# Mutations in a minibinder designed against a Nitrososphaeria DUF35 domain-containing protein

Target sequence: MILFDIIINYAEKGILLTTFCFSCKIHIWPPNRYCKFCFNKTGFRKINRKGILLEKSFSNLPDLVGYYGIGEFSGIRLIGSVDQSVLPYDRIRISQVGVKNNKLDLEFSKIEVKRLK

Starting 75-residue binder: DQEDEEFFAFAFGDIEELLDELEEINPGSEEVVKMVKERLSMLLDAVAKGGNPETLKAELRQLYAFVKKLLDESQ

The target site combined hydrophobic patches, around Tyr10, Ile15 and Leu17 and around Phe20 and Phe22, with the basic residues Lys25, Arg45, Lys46 and Lys50. The binder met it with two helices. All structures and outcomes here were predicted, not measured. Throughout, mutated residues belong to the binder and their contact partners to the target.

## Phe12Trp, Glu17Trp and Asp45Glu

In the first helix, Phe12 rested on target Phe22 and Arg45, and Glu17 paired with Lys46. In the second, Asp45 paired with Lys25. When assessed, the variant was predicted to bind far less strongly than the starting design. It had no reliable placement, perhaps because two bulky tryptophans crowded the interface.

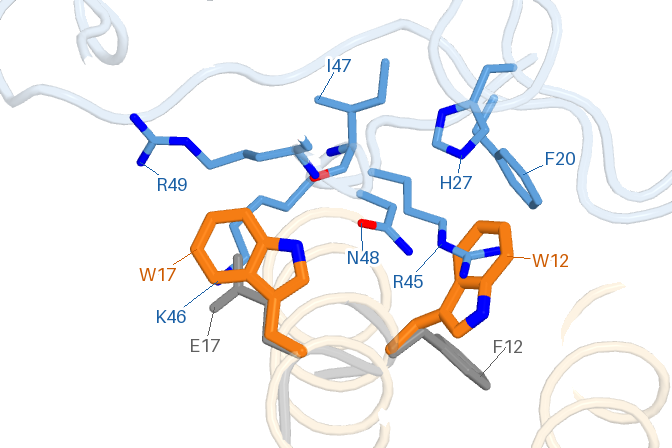
Phe12Trp and Glu17Trp overlaid on the earlier pose near target Arg45 and Lys46, with old side chains gray, new ones orange and target residues blue. Here and below, any dashes link polar atoms that lie close in one sampled model; the description keeps to bonds found in a majority of the models.

## Glu24Asp, Leu40Val and Leu44Asp

Glu24 formed a salt bridge with target Lys50, Leu40 had no stable partner, and Leu44 lay against Phe20, Phe22 and Lys25. Predicted binding strength grew, and this became the working design.

Asp24 reached both Lys50 and Arg91, while Asp44 traded the Phe20 contact for a salt bridge with Arg45. Val40 made no lasting contact, and binder Glu21 now paired with Lys50. Better charge pairing with this basic surface probably helped.

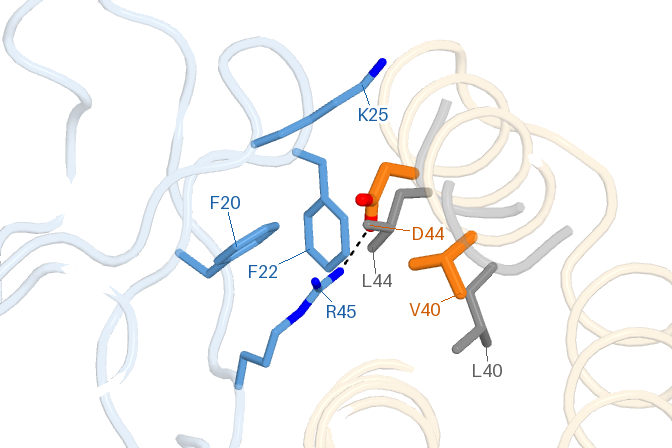
Leu44Asp and Leu40Val with target Phe20, Phe22, Lys25 and Arg45.

## Glu6Val, Ala9Tyr and Glu17His

Glu6 hydrogen-bonded to target Tyr10, and Ala9 touched Phe44 while bonding backbone to backbone with Lys46. Glu17 now lay against Asn48 and engaged both the backbone and charge of Arg49. With these mutations, contact with the target was expected to weaken sharply. No dependable pose emerged, possibly reflecting lost polar contacts and crowding at position 9.

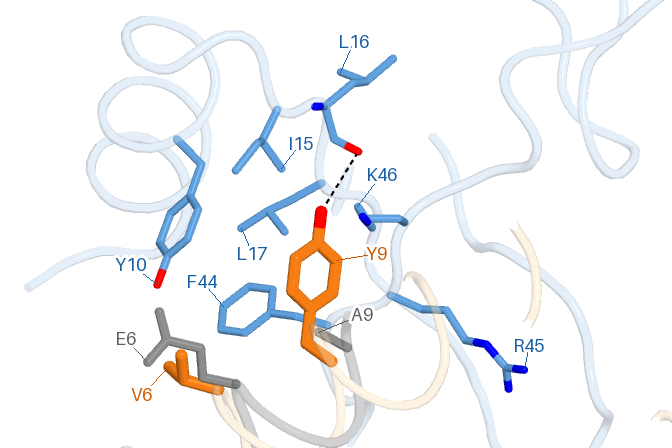
Ala9Tyr and Glu6Val with target Tyr10, Phe44 and Lys46.

## Asp14Glu and Glu21Lys

Asp14 and Glu21 formed salt bridges with target Lys46 and Lys50, respectively. In the prediction, the variant seemed to bind much less strongly than the working design. Glu14 kept its bridge, but Lys21 found no stable partner. A positive charge near Lys50 was the likelier liability.

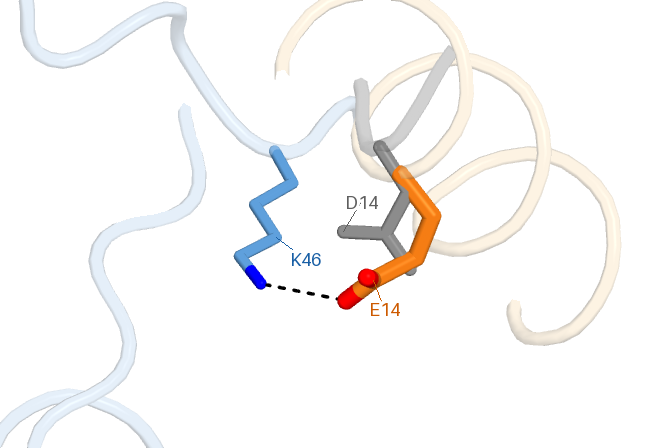
Asp14Glu with target Lys46.

## Glu17Ile and Val47Gln

Glu17 engaged target Asn48 and Arg49, and Val47 rested on Phe22. Assessment predicted far weaker binding than for the working design. The complex could not be modelled reliably. Removing a polar partner from the target loop and placing an amide beside an aromatic ring may both have been costly.

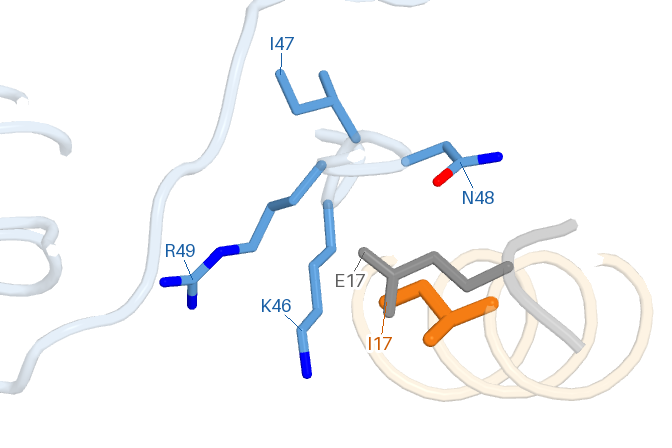
Glu17Ile with target Asn48 and Arg49.

## Gln2Met and Asp20Ser

Gln2, near the binder's N terminus, had no stable contact, while Asp20 paired with target Arg91. Computed binding strength rose, and both mutations entered the working design.

Met2 settled against target Ile6, whereas Ser20 only grazed Asn48 and Lys50. The new hydrophobic contact may have helped, and the lost bridge was perhaps dispensable because binder Asp24 also engaged Arg91.

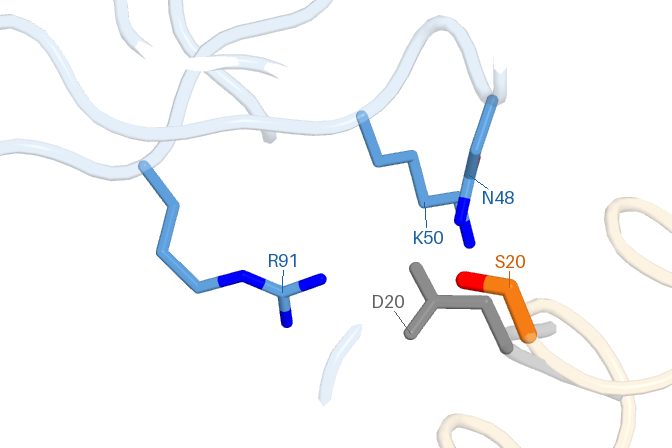
Asp20Ser with target Asn48, Lys50 and Arg91.

## Glu5Leu, Glu21Pro and Asp24Arg

Glu5 brushed target Arg33, Gly43 and Phe44. Glu21 and Asp24 both paired with Lys50, and Asp24 also with Arg91. The mutations were expected to weaken binding greatly. The pose became uncertain, plausibly because proline disturbed the helix and arginine faced like charges.

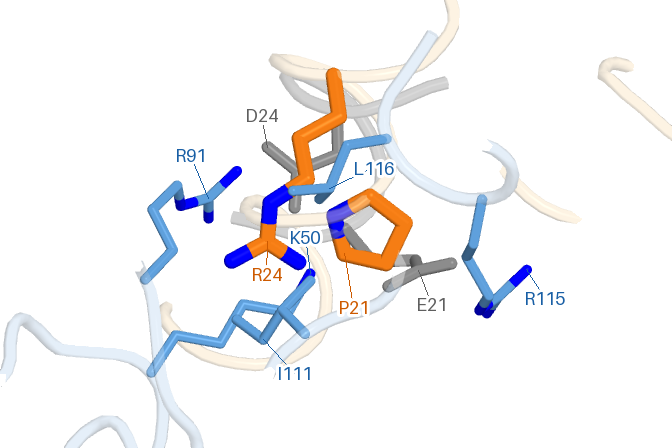
Asp24Arg and Glu21Pro overlaid on the earlier pose near target Lys50 and Arg91.

## Phe10His, Glu17Lys and Asp24Gln

Phe10 nestled against target Tyr10, Ile15, Leu17 and Lys46, while Glu17 and Asp24 faced Arg49, Lys50 and Arg91. The modelled variant appeared to bind far less strongly than the working design, and its position was unresolved. A more polar ring in the hydrophobic patch and poorer charge matching could each have contributed.

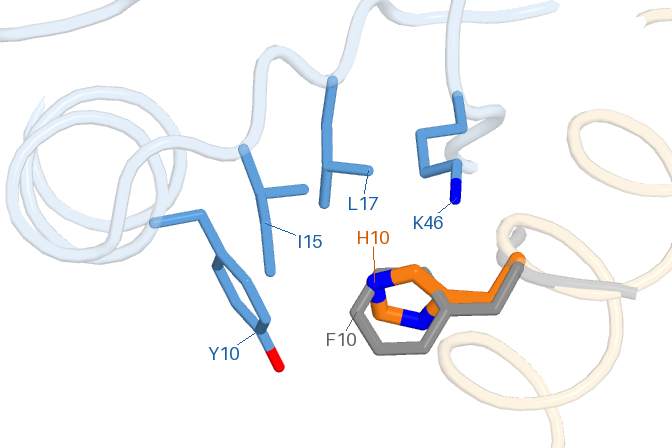
Phe10His overlaid on the earlier pose near target Tyr10, Ile15, Leu17 and Lys46.

## Glu17Gln and Val33Ile

Glu17 contacted target Asn48 and Arg49, whereas Val33, in the second helix, had no stable partner. On assessment, predicted binding fell below that of the working design.

Gln17 kept the bond to the Arg49 backbone and added one to Asn48, but lost the salt bridge. Ile33 stayed off the target. These contacts did not establish which mutation was responsible.

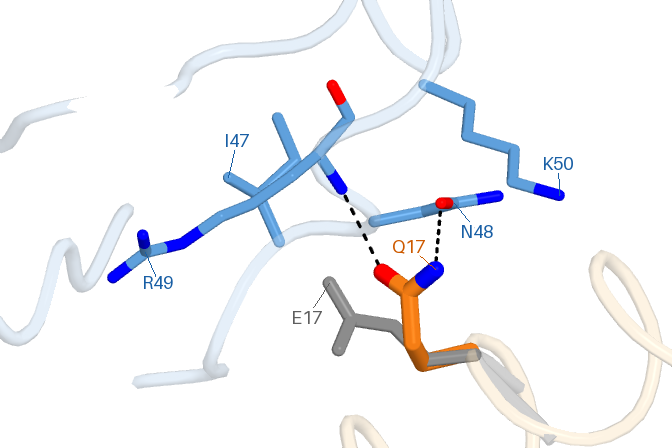
Glu17Gln with target Asn48 and Arg49.

## Ser41Val and Ala48Ile

In the second helix, Ser41 hydrogen-bonded to target Lys25 and Ala48 touched Phe22. Predicted binding strength shrank substantially.

Val41 merely skimmed Lys25. Ile48 still met Phe22, but binder Phe12 and Asp44 lost that ring, and binder Glu16 lost Arg45. Despite some new contacts elsewhere, the branched side chains probably unsettled a close fit.

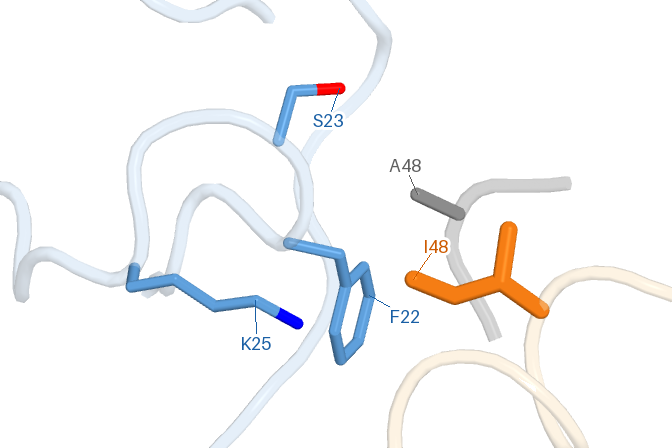
Ala48Ile with target Phe22, Ser23 and Lys25.

## Glu5Arg, Glu6Arg and Phe10Asp

Glu5 lay at the interface margin, Glu6 bonded to target Tyr10, and Phe10 filled the neighboring hydrophobic patch. Contact with the target was expected to weaken severely. No trustworthy pose was found. Aspartate probably suited the patch poorly, and the arginines added positive charge near a basic surface.

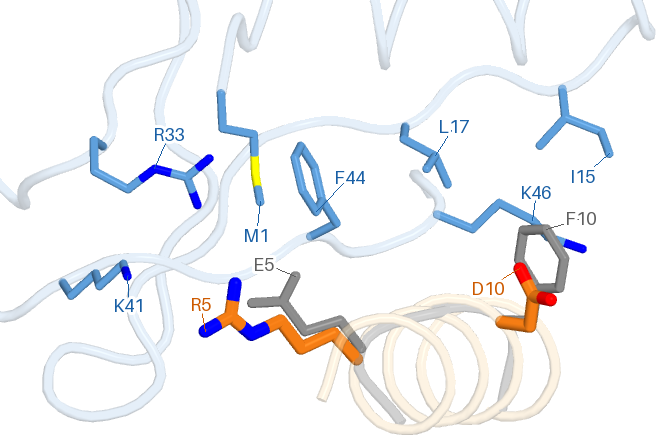
Phe10Asp and Glu5Arg overlaid on the earlier pose near target Ile15, Leu17, Arg33 and Phe44.

## Phe10Val, Glu21Arg and Asp44Tyr

Phe10 occupied the hydrophobic patch and Glu21 paired with target Lys50. Asp44 touched Phe20, Phe22 and Lys25 and paired with Arg45. The variant seemed, by prediction, to bind much more weakly than the working design. It could not be placed with confidence, perhaps because it gave up both a large nonpolar ring and its charge pairing.

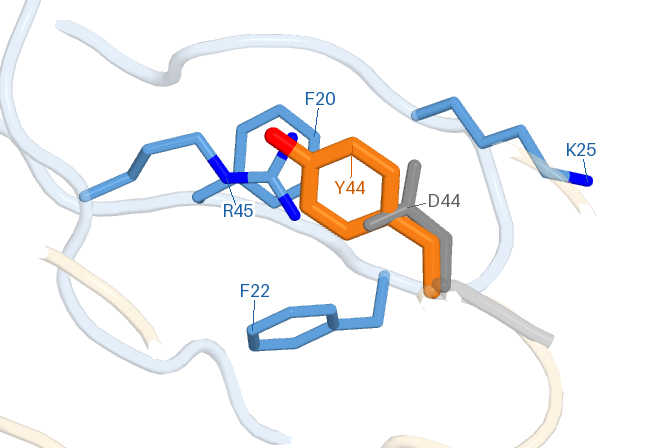
Asp44Tyr overlaid on the earlier pose near target Phe20, Phe22, Lys25 and Arg45.

## Ala9Trp and Asp44Tyr

Ala9 touched target Phe44 and Arg45 and bonded to the Lys46 backbone, while Asp44 paired with Arg45 beside Phe20 and Phe22. The assessed variant was predicted to bind far less strongly than the working design.

Trp9 kept the backbone bond and Phe44, and reached Leu17 in place of Arg45. Tyr44 lost Phe20 and Phe22 and offered Arg45 a hydrogen bond instead of a salt bridge. Added bulk apparently did not compensate.

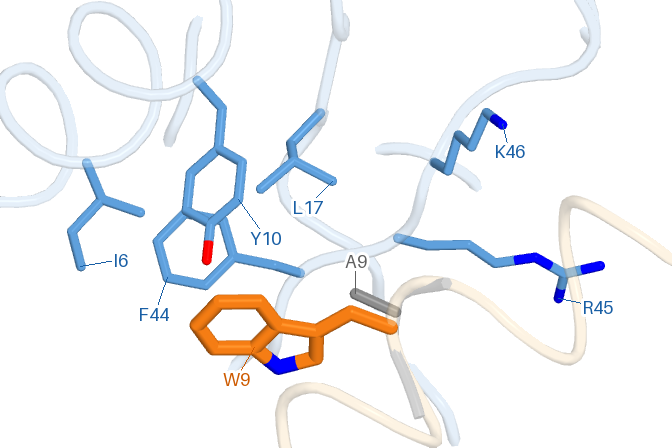
Ala9Trp with target Leu17, Phe44, Arg45 and Lys46.

## Glu5Ala, Gly13Pro and Glu17Ala

Glu5 was peripheral, Gly13 grazed target Arg45 and Lys46, and Glu17 engaged Asn48 and Arg49. Computed binding strength dropped steeply, with no reliable pose. Proline may have distorted the first helix, and alanine could not supply polar side-chain contacts.

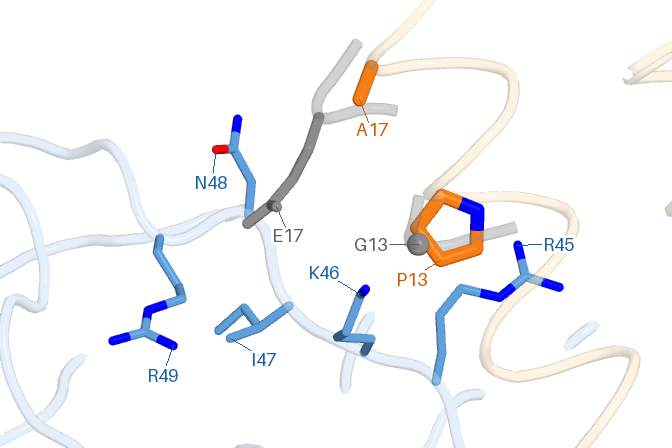
Glu17Ala and Gly13Pro with target Arg45, Lys46, Asn48 and Arg49.

## Glu21Asp, Asp24Glu and Asp44Asn

Glu21 paired with target Lys50, Asp24 with Lys50 and Arg91, and Asp44 with Arg45. These conservative mutations were expected to weaken binding greatly.

Asp21 and Glu24 kept their bridges. Asn44 lost Phe20 and exchanged its bridge for a hydrogen bond to Arg45, while binder Ser41 stopped bonding to Lys25. This suggested, without proving, that the charge at position 44 mattered.

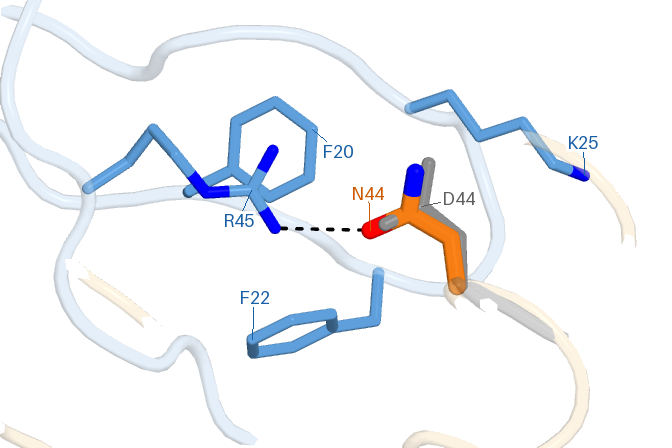
Asp44Asn with target Phe20, Phe22, Lys25 and Arg45.

## Phe10Ile, Phe12Ile and Ser41Tyr

Phe10 filled the hydrophobic patch, Phe12 lay on target Phe22 and Arg45, and Ser41 bonded to Lys25. The modelled variant seemed to bind far less strongly than the working design.

Ile10 reached only Tyr10 and Ile15, Ile12 only Arg45, and Tyr41 touched Lys25 without a hydrogen bond. Binder Asp45 and Val47 also lost their partners. Isoleucine probably covered too little surface to replace the rings.

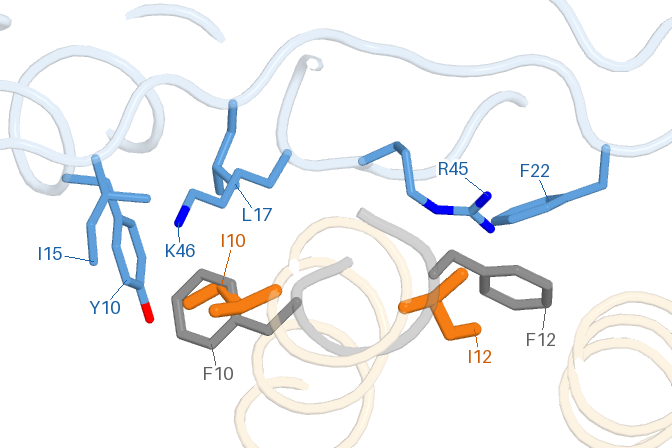
Phe10Ile and Phe12Ile with target Tyr10, Ile15, Leu17, Phe22 and Arg45.

## Phe8Tyr, Glu17Gln and Leu18Met

Phe8 and Leu18, in the first helix, had no stable partners, and Glu17 engaged target Asn48 and Arg49. On assessment, the variant was predicted to bind more strongly than the working design, which it replaced.

Tyr8 brushed Phe22 and Phe44, Met18 made no lasting contact, and Gln17 again bonded to Asn48 and the Arg49 backbone. Because Glu17Gln had fared worse alongside Val33Ile, the accompanying mutations evidently mattered, although the contacts did not show how.

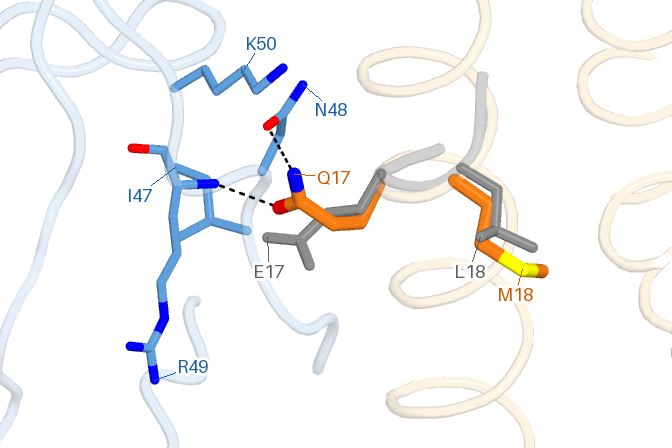
Glu17Gln and Leu18Met with target Asn48, Arg49 and Lys50.

## Phe10Glu, Ser20Gln and Pro27Val

Phe10 occupied the hydrophobic patch, Ser20 now hydrogen-bonded to target Asn48, and the loop residue Pro27 grazed Leu116. Predicted binding strength declined.

Glu10 retained only Lys46, Gln20 bonded to and lay against Asn48, and Val27 had no stable partner. Vacating the hydrophobic patch was the likeliest cost.

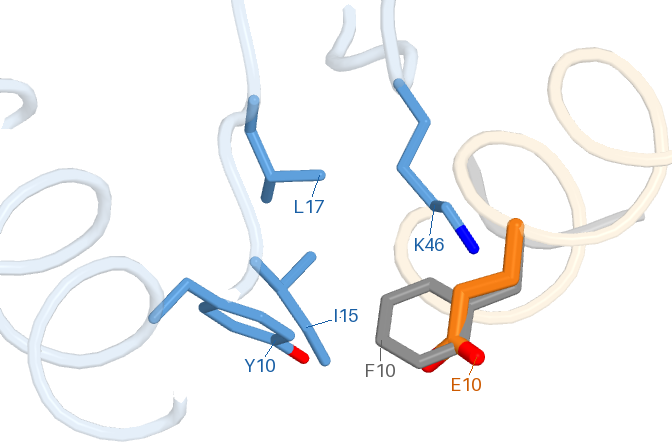
Phe10Glu with target Tyr10, Ile15, Leu17 and Lys46.

## Final design and target preferences

The best design carried Gln2Met, Phe8Tyr, Glu17Gln, Leu18Met, Asp20Ser, Glu24Asp, Leu40Val and Leu44Asp. It had a confidently modelled interface and was predicted to bind far more strongly than the starting design.

Final sequence: DMEDEEFYAFAFGDIEQMLSELEDINPGSEEVVKMVKERVSMLDDAVAKGGNPETLKAELRQLYAFVKKLLDESQ

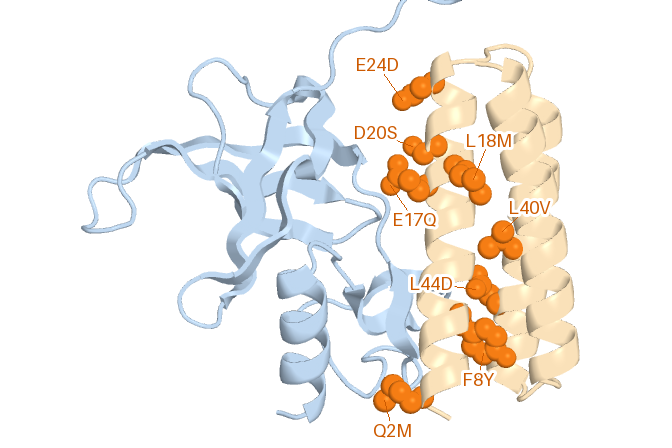
The final complex, with the target pale blue, the binder pale orange and side chains differing from the start as orange spheres.

Because mutations came in groups, preferences at single positions remained inferences. The predictions favored phenylalanine at binder position 10, against target Tyr10, Ile15 and Leu17, and at 12, against Phe22 and Arg45. Compact residues suited the close contacts: Ala9 by target Phe44 and the Lys46 backbone, Ser41 at Lys25, and Val47 and Ala48 on Phe22.

Around these, the predictions favored acidic binder residues: Asp14 for target Lys46, Glu16 and Asp44 for Arg45, Glu21 and Asp24 for Lys50, with Asp24 also reaching Arg91, and Asp45 for Lys25. Hydrogen-bonding side chains suited position 6, facing target Tyr10, and positions 17 and 20, facing the Asn48 loop. The predictions disfavored designs that added positive charge, put proline in the first helix, enlarged the small contact residues or replaced either interface phenylalanine.